Fitting a nanobody to an archaeal dodecin domain

How can a binder cover a greasy surface while satisfying the polar groups scattered through it? That is the problem posed by this site on a dodecin domain-containing protein from a Nitrososphaerota archaeon, where a helix and neighbouring strands present aliphatic and aromatic side chains alongside histidine, glutamine and charged residues.

Target sequence: MFKFHMIGTIGFESEILSSVTENIDKFIEEMTKQHGSTFKLIDIKFSSAAKPVEGTRQNSDVNYSALVIYEV

Starting nanobody (VHH) sequence: QVQLVESGGGLVQAGGSLRLSCGASGTSVSDLFMGWYRQASGKQRELVASIFPDGIIYYADSVKGRFTISRDNAKNTVYLQMNSLKPEDTAVYYCKALRFSSSGVDTYWGQGTQVTVSS

A model of the two together, with the target as the first chain:
């Protein structure tokens, strides 16, 4: 019997790094609680990018993005 | 304000079918994790089926092949088609939604709808 594991992707982004990391943590926590060992984290693709602004870059000038790759 | 309203419960003979509906307002069902849970008398609430925002679907082993979750974005409604019902499927069925935001996880529950499967 072949089992297909469907690969899901959920994205989070924010100009505040802790908002992204907290959403990743909450997603993993809630999905593990709801689905048990059937939920599996496969990978997280994280990036940060400076926004196109003139002059000195500030904290609000960076966009943080994560793509959470999972199966269930 | 997000609201979830279940409907479609009732009394059915073993082997029968029912379709539950969870109508949402105040948000789009396509943006949410949505799940059907059930709670039999004296037992803990358990997840039966779920649909993720990206369309991935989960079923509990006890209902695989008998129950089907689906989402109709135009009607902003999530369904649970229950076929080949057994007395052990008797429970109050709840829909649940999760919305993830920078301020936390918002959880929404419907009021519940009773499903009773007679032998």
């Amino acid at each position: 019997m072949f089992k297909f594991h469907m690969i899901g992707t959920i994205g989070f982004e924010s100009e505040i790094l802790s908002s992204v990391t907290e959403n990743i943590d909450k997603f993993i926590e809630e999905m593990t609680k709801q689905h048990g060992s059937t939920f599996k984290l496969i990978d997280i693709k994280f990036s940060s990018a400076a926004k196109p602004v003139e002059g000195t870059r500030q904290n609000s000038d960076v966009n943080y993005s994560a793509l959470v790759i999972y199966e269930v | 304000q997000v609201q979830l309203v279940e409907s479609g419960g009732g009394l059915v003979q073993a082997g029968g079918s029912l379709r539950l509906s969870c109508g949402a307002s105040g948000t789009s069902v396509s943006d949410l994790f949505m799940g059907w849970y059930r709670q039999a008398s004296g037992k803990q609430r358990e997840l039966v089926a779920s649909i993720f925002p990206d369309g991935i679907i989960y079923y509990a082993d006890s209902v695989k092949g008998r129950f089907t979750i689906s989402r109709d974005n135009a009607k902003n409604t999530v369904y649970l088609q229950m076929n080949s019902l057994k007395p052990e499927d008797t429970a109050v069925y709840y829909c649940k939604a999760l919305r993830f935001s920078s301020s936390g996880v918002d959880t929404y529950w419907g009021q519940g709808t009773q499903v009773t499967v007679s032998s």

Residues are numbered sequentially along each chain, without an antibody scheme, and CDR1 to CDR3 are the binder's variable loops. Each round makes substitutions in the parent, the best design so far. All structures and outcomes here are computed predictions about the interface, and none is measured.

Round 1. Binder Phe33, in CDR1, rests against Met31 and His35 on the target helix. Does p.Phe33Tyr favour binding or disfavour it?

Result: Favours it, by prediction, and the variant becomes the parent. Tyr33 keeps both contacts, reaches target Gln34 and hydrogen bonds to target His35, which loses its bond to binder Ser50. Binder Asp54 also gains packing against target Thr9. The hydroxyl probably helps by letting one residue both cover the histidine and satisfy it.

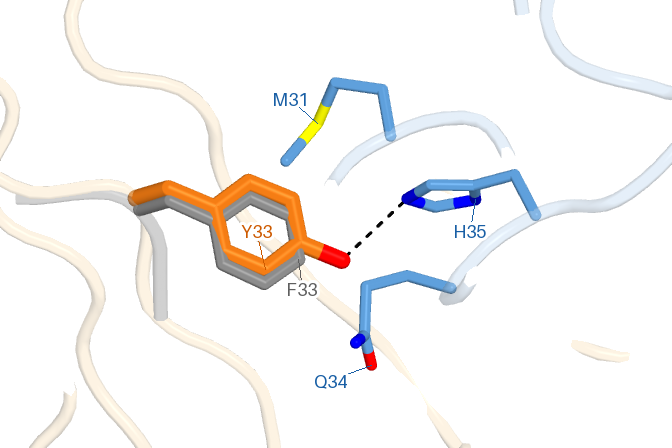
The p.Phe33Tyr substitution, with the old side chain gray, the new one orange, and target Met31, Gln34 and His35 blue. Only one of the repeated predictions is pictured each time, with dashes for its possible hydrogen bonds; only those that persist from model to model count as bonds in the text.

Round 2. Binder Ile57, in CDR2, only grazes target Val72. If p.Ile57Pro were made, would you expect a stronger or weaker binder?

Result: Stronger, as modelled, so Pro57 is carried forward. It just brushes target Met6, and binder Tyr58 loses contact with target Thr38. These contacts do not explain the gain, though proline may steady the backbone in a useful shape.

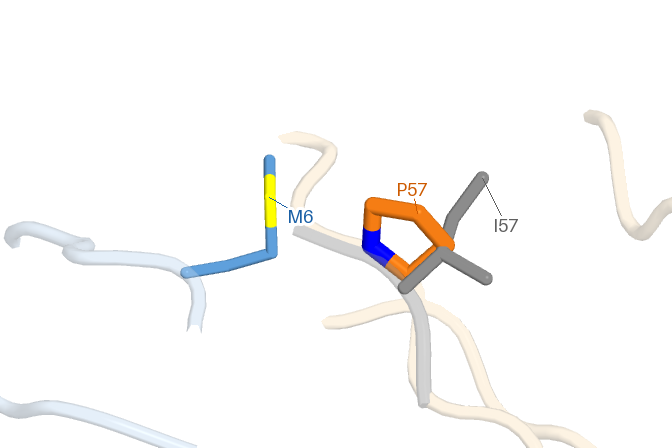
The p.Ile57Pro substitution beside target Met6.

Round 3. Binder Phe52, in CDR2, spans the target's helix and strands, touching Phe27, Met31, His35, Tyr70 and Val72. Does p.Phe52Met help or hurt?

Result: Hurts predicted binding badly, and the parent stays. The variant cannot be placed reliably on the target. Methionine is hydrophobic too, but its flexible chain probably cannot fill this space as a broad, rigid ring does.

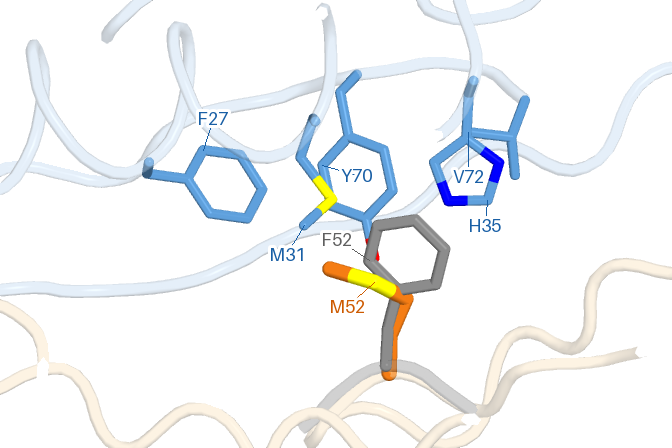
The p.Phe52Met substitution among target Phe27, Met31, His35, Tyr70 and Val72.

Round 4. Binder Ile56, in CDR2, lies along target strand residues Met6, Ile7 and Gly8. Does p.Ile56Leu favour binding or disfavour it?

Result: Disfavours it in the model, so Ile56 remains. Leucine keeps target Met6 and Ile7 but trades Gly8 for Tyr70 and Val72, while binder Asp54 loses its packing against target Tyr70. Moving the branch point outward may disturb that neighbouring fit.

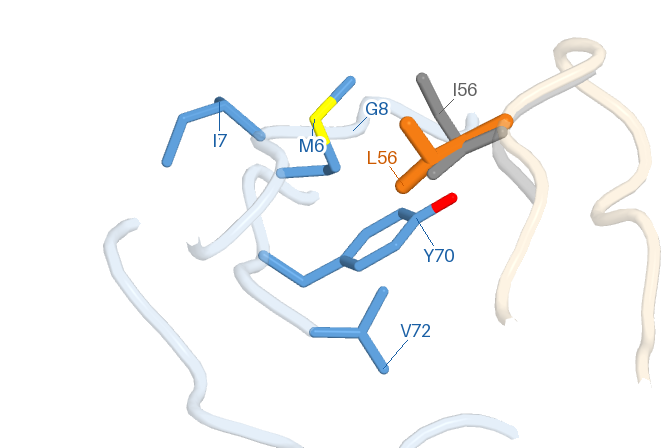
The p.Ile56Leu substitution with target Met6, Ile7, Gly8, Tyr70 and Val72.

Round 5. In the binder's CDR2, Ser50 skims target His35, Phe52 occupies its largely hydrophobic patch, and Tyr58 leans on target His35 and Val72. Would p.Ser50Gln/p.Phe52Leu/p.Tyr58Asp make a stronger or weaker binder?

Result: Much weaker, by prediction, and all three are dropped. No dependable bound arrangement emerges. Removing two rings and putting a charge near nonpolar surface could both be costly, but the effects cannot be separated.

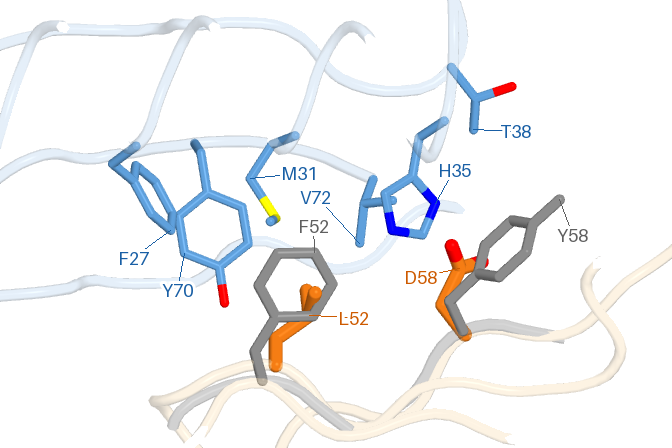
The p.Phe52Leu/p.Tyr58Asp substitutions laid onto the parent's pose, with target Phe27, Met31, His35, Thr38, Tyr70 and Val72.

Round 6. Binder Tyr58, against target His35 and Val72, now changes alone. Does p.Tyr58Ile help or hurt?

Result: Hurts, as computed, and the parent stands. Isoleucine touches the same residues, but binder Phe52 loses target His35 and picks up target Phe39. The tyrosine may therefore help to seat the neighbouring ring.

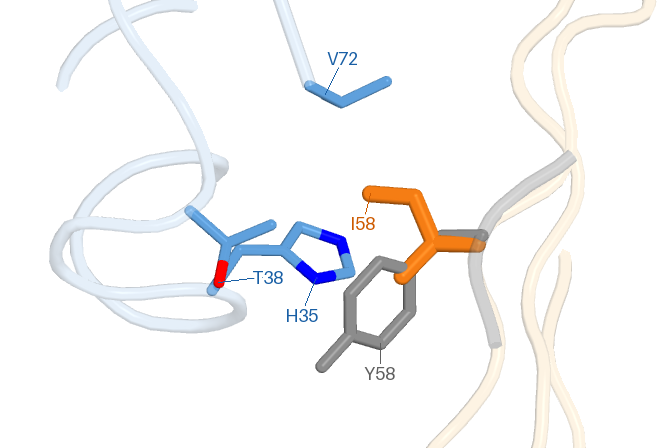
The p.Tyr58Ile substitution near target His35, Thr38 and Val72.

Round 7. Binder Tyr33 contacts target Met31, Gln34 and His35, hydrogen bonding to the last. Does p.Tyr33Asn favour binding or disfavour it?

Result: Strongly disfavours it, the prediction says, so Tyr33 stays. The variant's position on the target is uncertain. Asparagine can form hydrogen bonds, but probably lacks the reach and packing surface needed here.

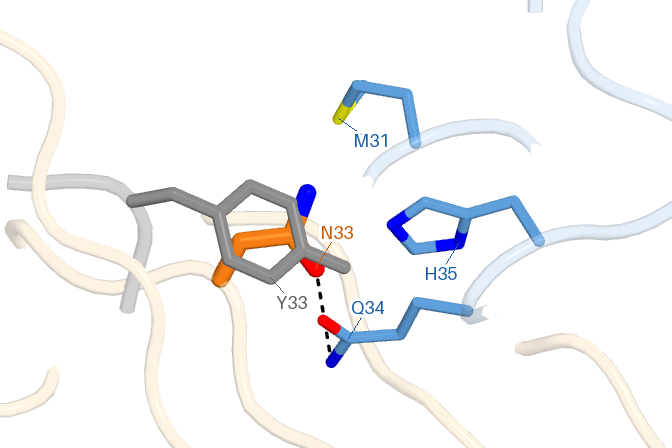
The p.Tyr33Asn substitution facing target Met31, Gln34 and His35.

Round 8. Binder Asp54, in CDR2, nestles against target Thr9, Ile10 and Tyr70, hydrogen bonding to the Thr9 backbone and to Tyr70. If p.Asp54Tyr were made, would you call the variant a stronger or weaker binder?

Result: Far weaker, as modelled, and it is set aside. There is no trustworthy complex to inspect. A bulky ring is unlikely to reproduce the hydrogen bonds of a compact carboxylate, and it may crowd the strand.

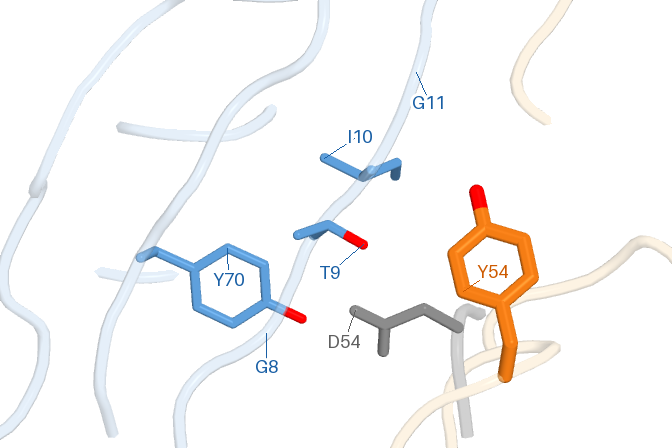
The p.Asp54Tyr substitution with target Gly8, Thr9, Ile10, Gly11 and Tyr70.

Round 9. Binder Gly104, in CDR3, makes glancing contact with target Lys26. Does p.Gly104Ser help or hurt?

Result: Neither; predicted binding is about the same, and the parent keeps glycine. Serine meets target Lys26 just as lightly, which suggests room for a small side chain but little for it to do.

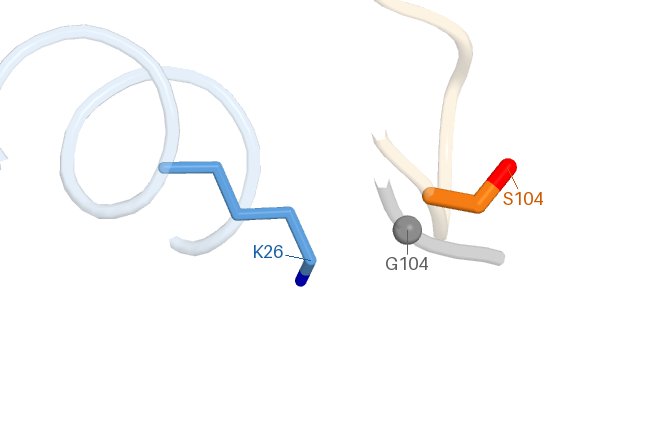
The p.Gly104Ser substitution beside target Lys26.

Round 10. Binder Pro53, in CDR2, sits against target Ile10. In CDR3, binder Leu98 brushes target Glu30, Met31 and Gln34, and binder Ser102 skims target Ser19, Glu22 and Asn23. Does p.Pro53Asn/p.Leu98Glu/p.Ser102Leu favour binding or disfavour it?

Result: Heavily disfavours it, by prediction, and none is kept. The model finds no convincing placement. The new glutamate may repel target Glu30, and losing proline may loosen CDR2, but no single cause is isolated.

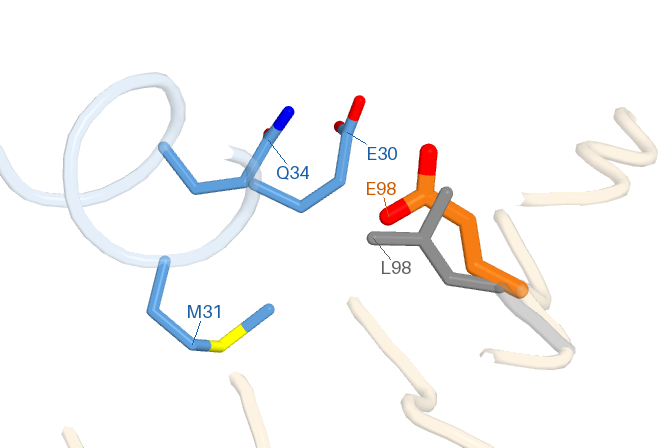
The p.Leu98Glu substitution laid onto the parent's pose, with target Glu30, Met31 and Gln34.

Round 11. Binder Pro53 has target Ile10 as its packing partner. Would p.Pro53Tyr give a stronger or weaker binder?

Result: Much weaker, as computed, so proline stays. Tyrosine keeps target Ile10 and reaches target Phe27, but binder Phe52, Asp54 and Tyr58 lose packing against target Phe27, Tyr70 and Val72, respectively. The large ring seems to win its contact by unseating its neighbours.

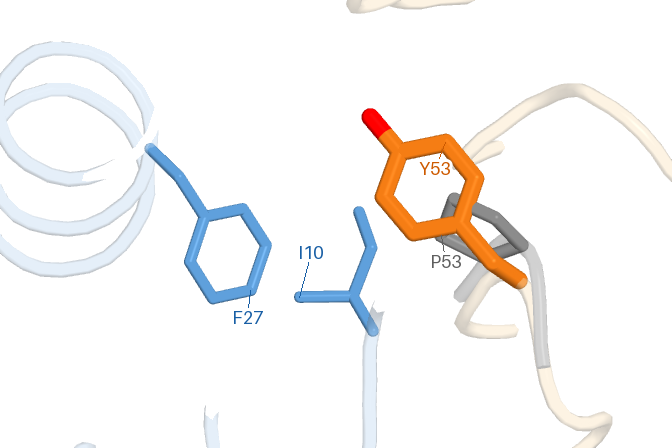
The p.Pro53Tyr substitution with target Ile10 and Phe27.

Round 12. Binder Phe52 bridges the target's helix and strands, while binder Leu98 and Ser102 make only light contacts, around target Glu30 and Asn23 respectively. Does p.Phe52Leu/p.Leu98Ser/p.Ser102Lys help or hurt?

Result: Hurts greatly in the model, leaving the parent unchanged. The bound geometry is unresolved. Loss of the Phe52 ring is a plausible cause given round 3, although the other substitutions may contribute.

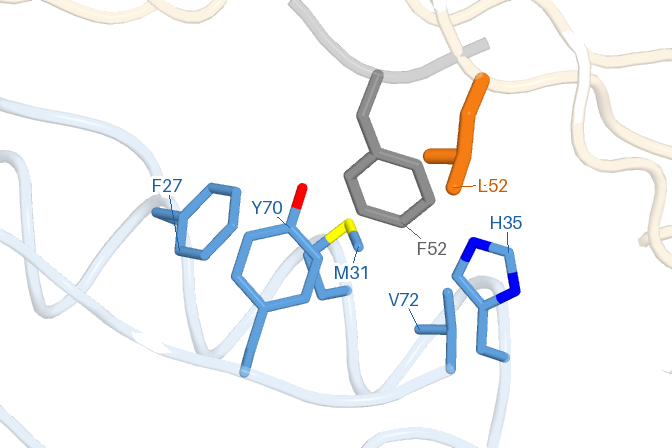
The p.Phe52Leu substitution among target Phe27, Met31, His35, Tyr70 and Val72.

Round 13. Binder Ile56 lines target Met6, Ile7 and Gly8. Binder Leu98 grazes target Glu30, Met31 and Gln34, as binder Ser102 does target Ser19, Glu22 and Asn23. Does p.Ile56Val/p.Leu98Ile/p.Ser102Gly favour binding or disfavour it?

Result: Favours it, by prediction, and all three enter the parent. Val56 retains only target Met6, Ile98 settles against target Glu30 and Gln34, and Gly102 lightly meets target Glu22, Asn23 and Lys26. Binder Phe100 gains packing against target Met31. A closer fit of CDR3 to the helix may explain the gain, but no substitution can take the credit alone.

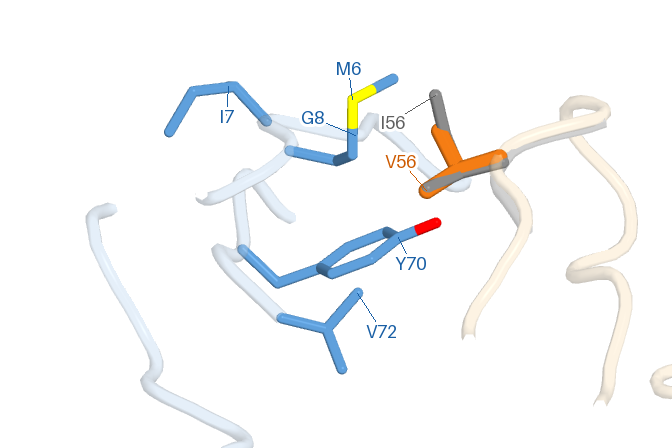
The p.Ile56Val substitution with target Met6, Ile7, Gly8, Tyr70 and Val72.

Round 14. In this parent, binder Tyr33 touches target Met31 and His35 and still hydrogen bonds to the histidine. If p.Tyr33Asn were made here, would you expect a stronger or weaker binder?

Result: Far weaker again, as modelled, and tyrosine is retained. No reliable complex forms in the prediction. The latest substitutions apparently cannot compensate for losing this ring.

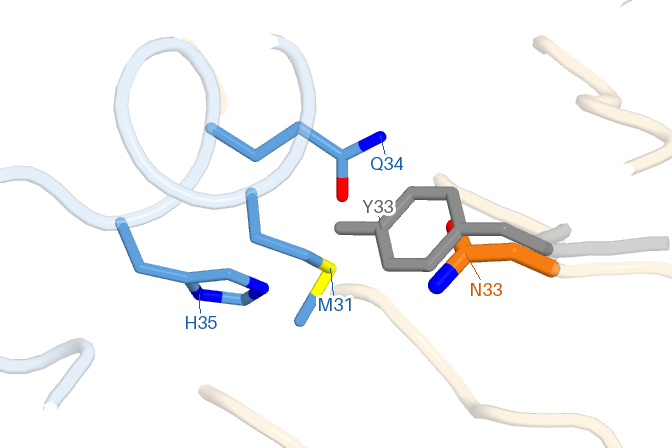
The p.Tyr33Asn substitution beside target Met31, Gln34 and His35.

Round 15. Binder Ser103, in CDR3, only just reaches target Lys26. Does p.Ser103Pro help or hurt?

Result: Hurts predicted binding severely, so serine stays. The variant has no well-defined placement, and so faint an original contact cannot explain the loss. Proline may force the loop into an unsuitable shape.

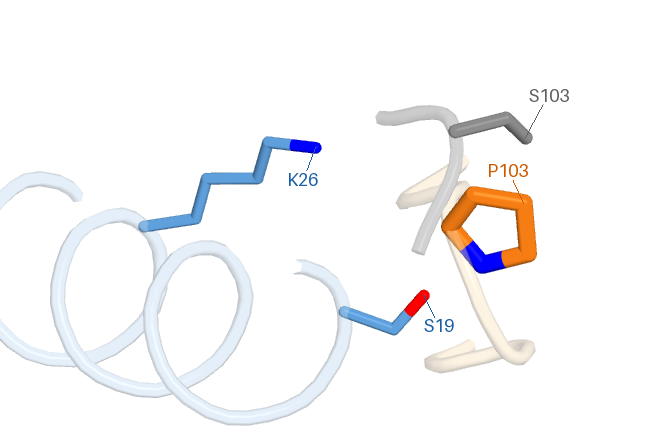
The p.Ser103Pro substitution laid onto the parent's pose, with target Ser19 and Lys26.

Round 16. Binder Phe100, in CDR3, lies across target Lys26, Phe27, Glu30 and Met31. Binder Phe52 holds its usual patch, and binder Ser103 brushes target Lys26. Does p.Phe52Met/p.Phe100Tyr/p.Ser103Ala favour binding or disfavour it?

Result: Sharply disfavours it, as computed, and the parent stands. The pose is too uncertain to give contacts. Since p.Phe52Met alone is very damaging in round 3, this says little about the other two substitutions.

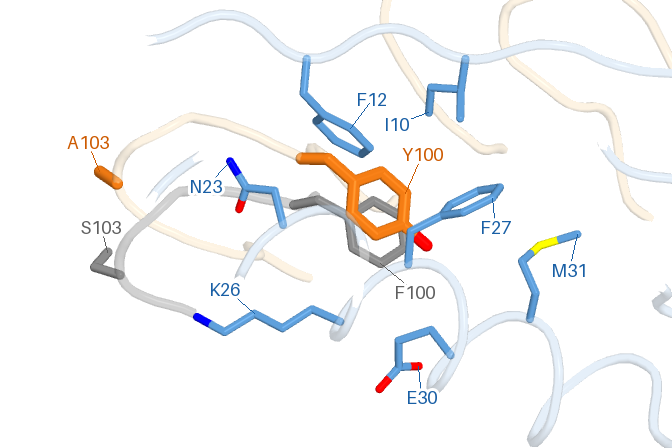
The p.Phe100Tyr/p.Ser103Ala substitutions with target Ile10, Phe12, Asn23, Lys26, Phe27, Glu30 and Met31.

The best design overall comes from round 13 and carries p.Phe33Tyr/p.Ile56Val/p.Ile57Pro/p.Leu98Ile/p.Ser102Gly. It is predicted to bind far better than the starting nanobody, with moderate confidence in the modelled interface.

Final sequence: QVQLVESGGGLVQAGGSLRLSCGASGTSVSDLYMGWYRQASGKQRELVASIFPDGVPYYADSVKGRFTISRDNAKNTVYLQMNSLKPEDTAVYYCKAIRFSGSGVDTYWGQGTQVTVSS

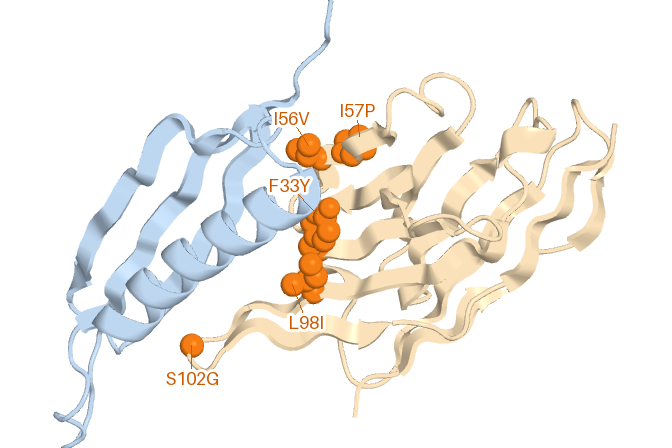
The whole final complex, target pale blue and binder pale orange, with side chains that differ from the start as orange spheres.

What does this target want from a binder? The predictions favour aromatic rings gathered around target Met31 and His35. These are binder Tyr33, which packs and hydrogen bonds, binder Phe52, which spans helix and strands, and binder Tyr58 alongside. Every variant that removes one of these rings fares worse, even when the replacement is hydrophobic.

Against the strands, the predictions favour compact binder residues: Pro53 on target Ile10, and Asp54 bonded to target Tyr70 and the Thr9 backbone. Proline suits binder position 57, and position 56 seems to prefer a side chain branched close to the backbone, although valine appears only with other substitutions. Along the helix, the final model has binder Ile98, Phe100 and Val105 supplying nonpolar packing and binder Tyr37 and Lys96 hydrogen bonding to target Gln34, though none is tested singly.

The predictions argue against bulky rings at binder positions 53 and 54, leucine at 56, proline at 103 and, more tentatively, a negative charge facing target Glu30. They favour small refinements that leave the aromatic cluster and its neighbouring hydrogen bonds in place.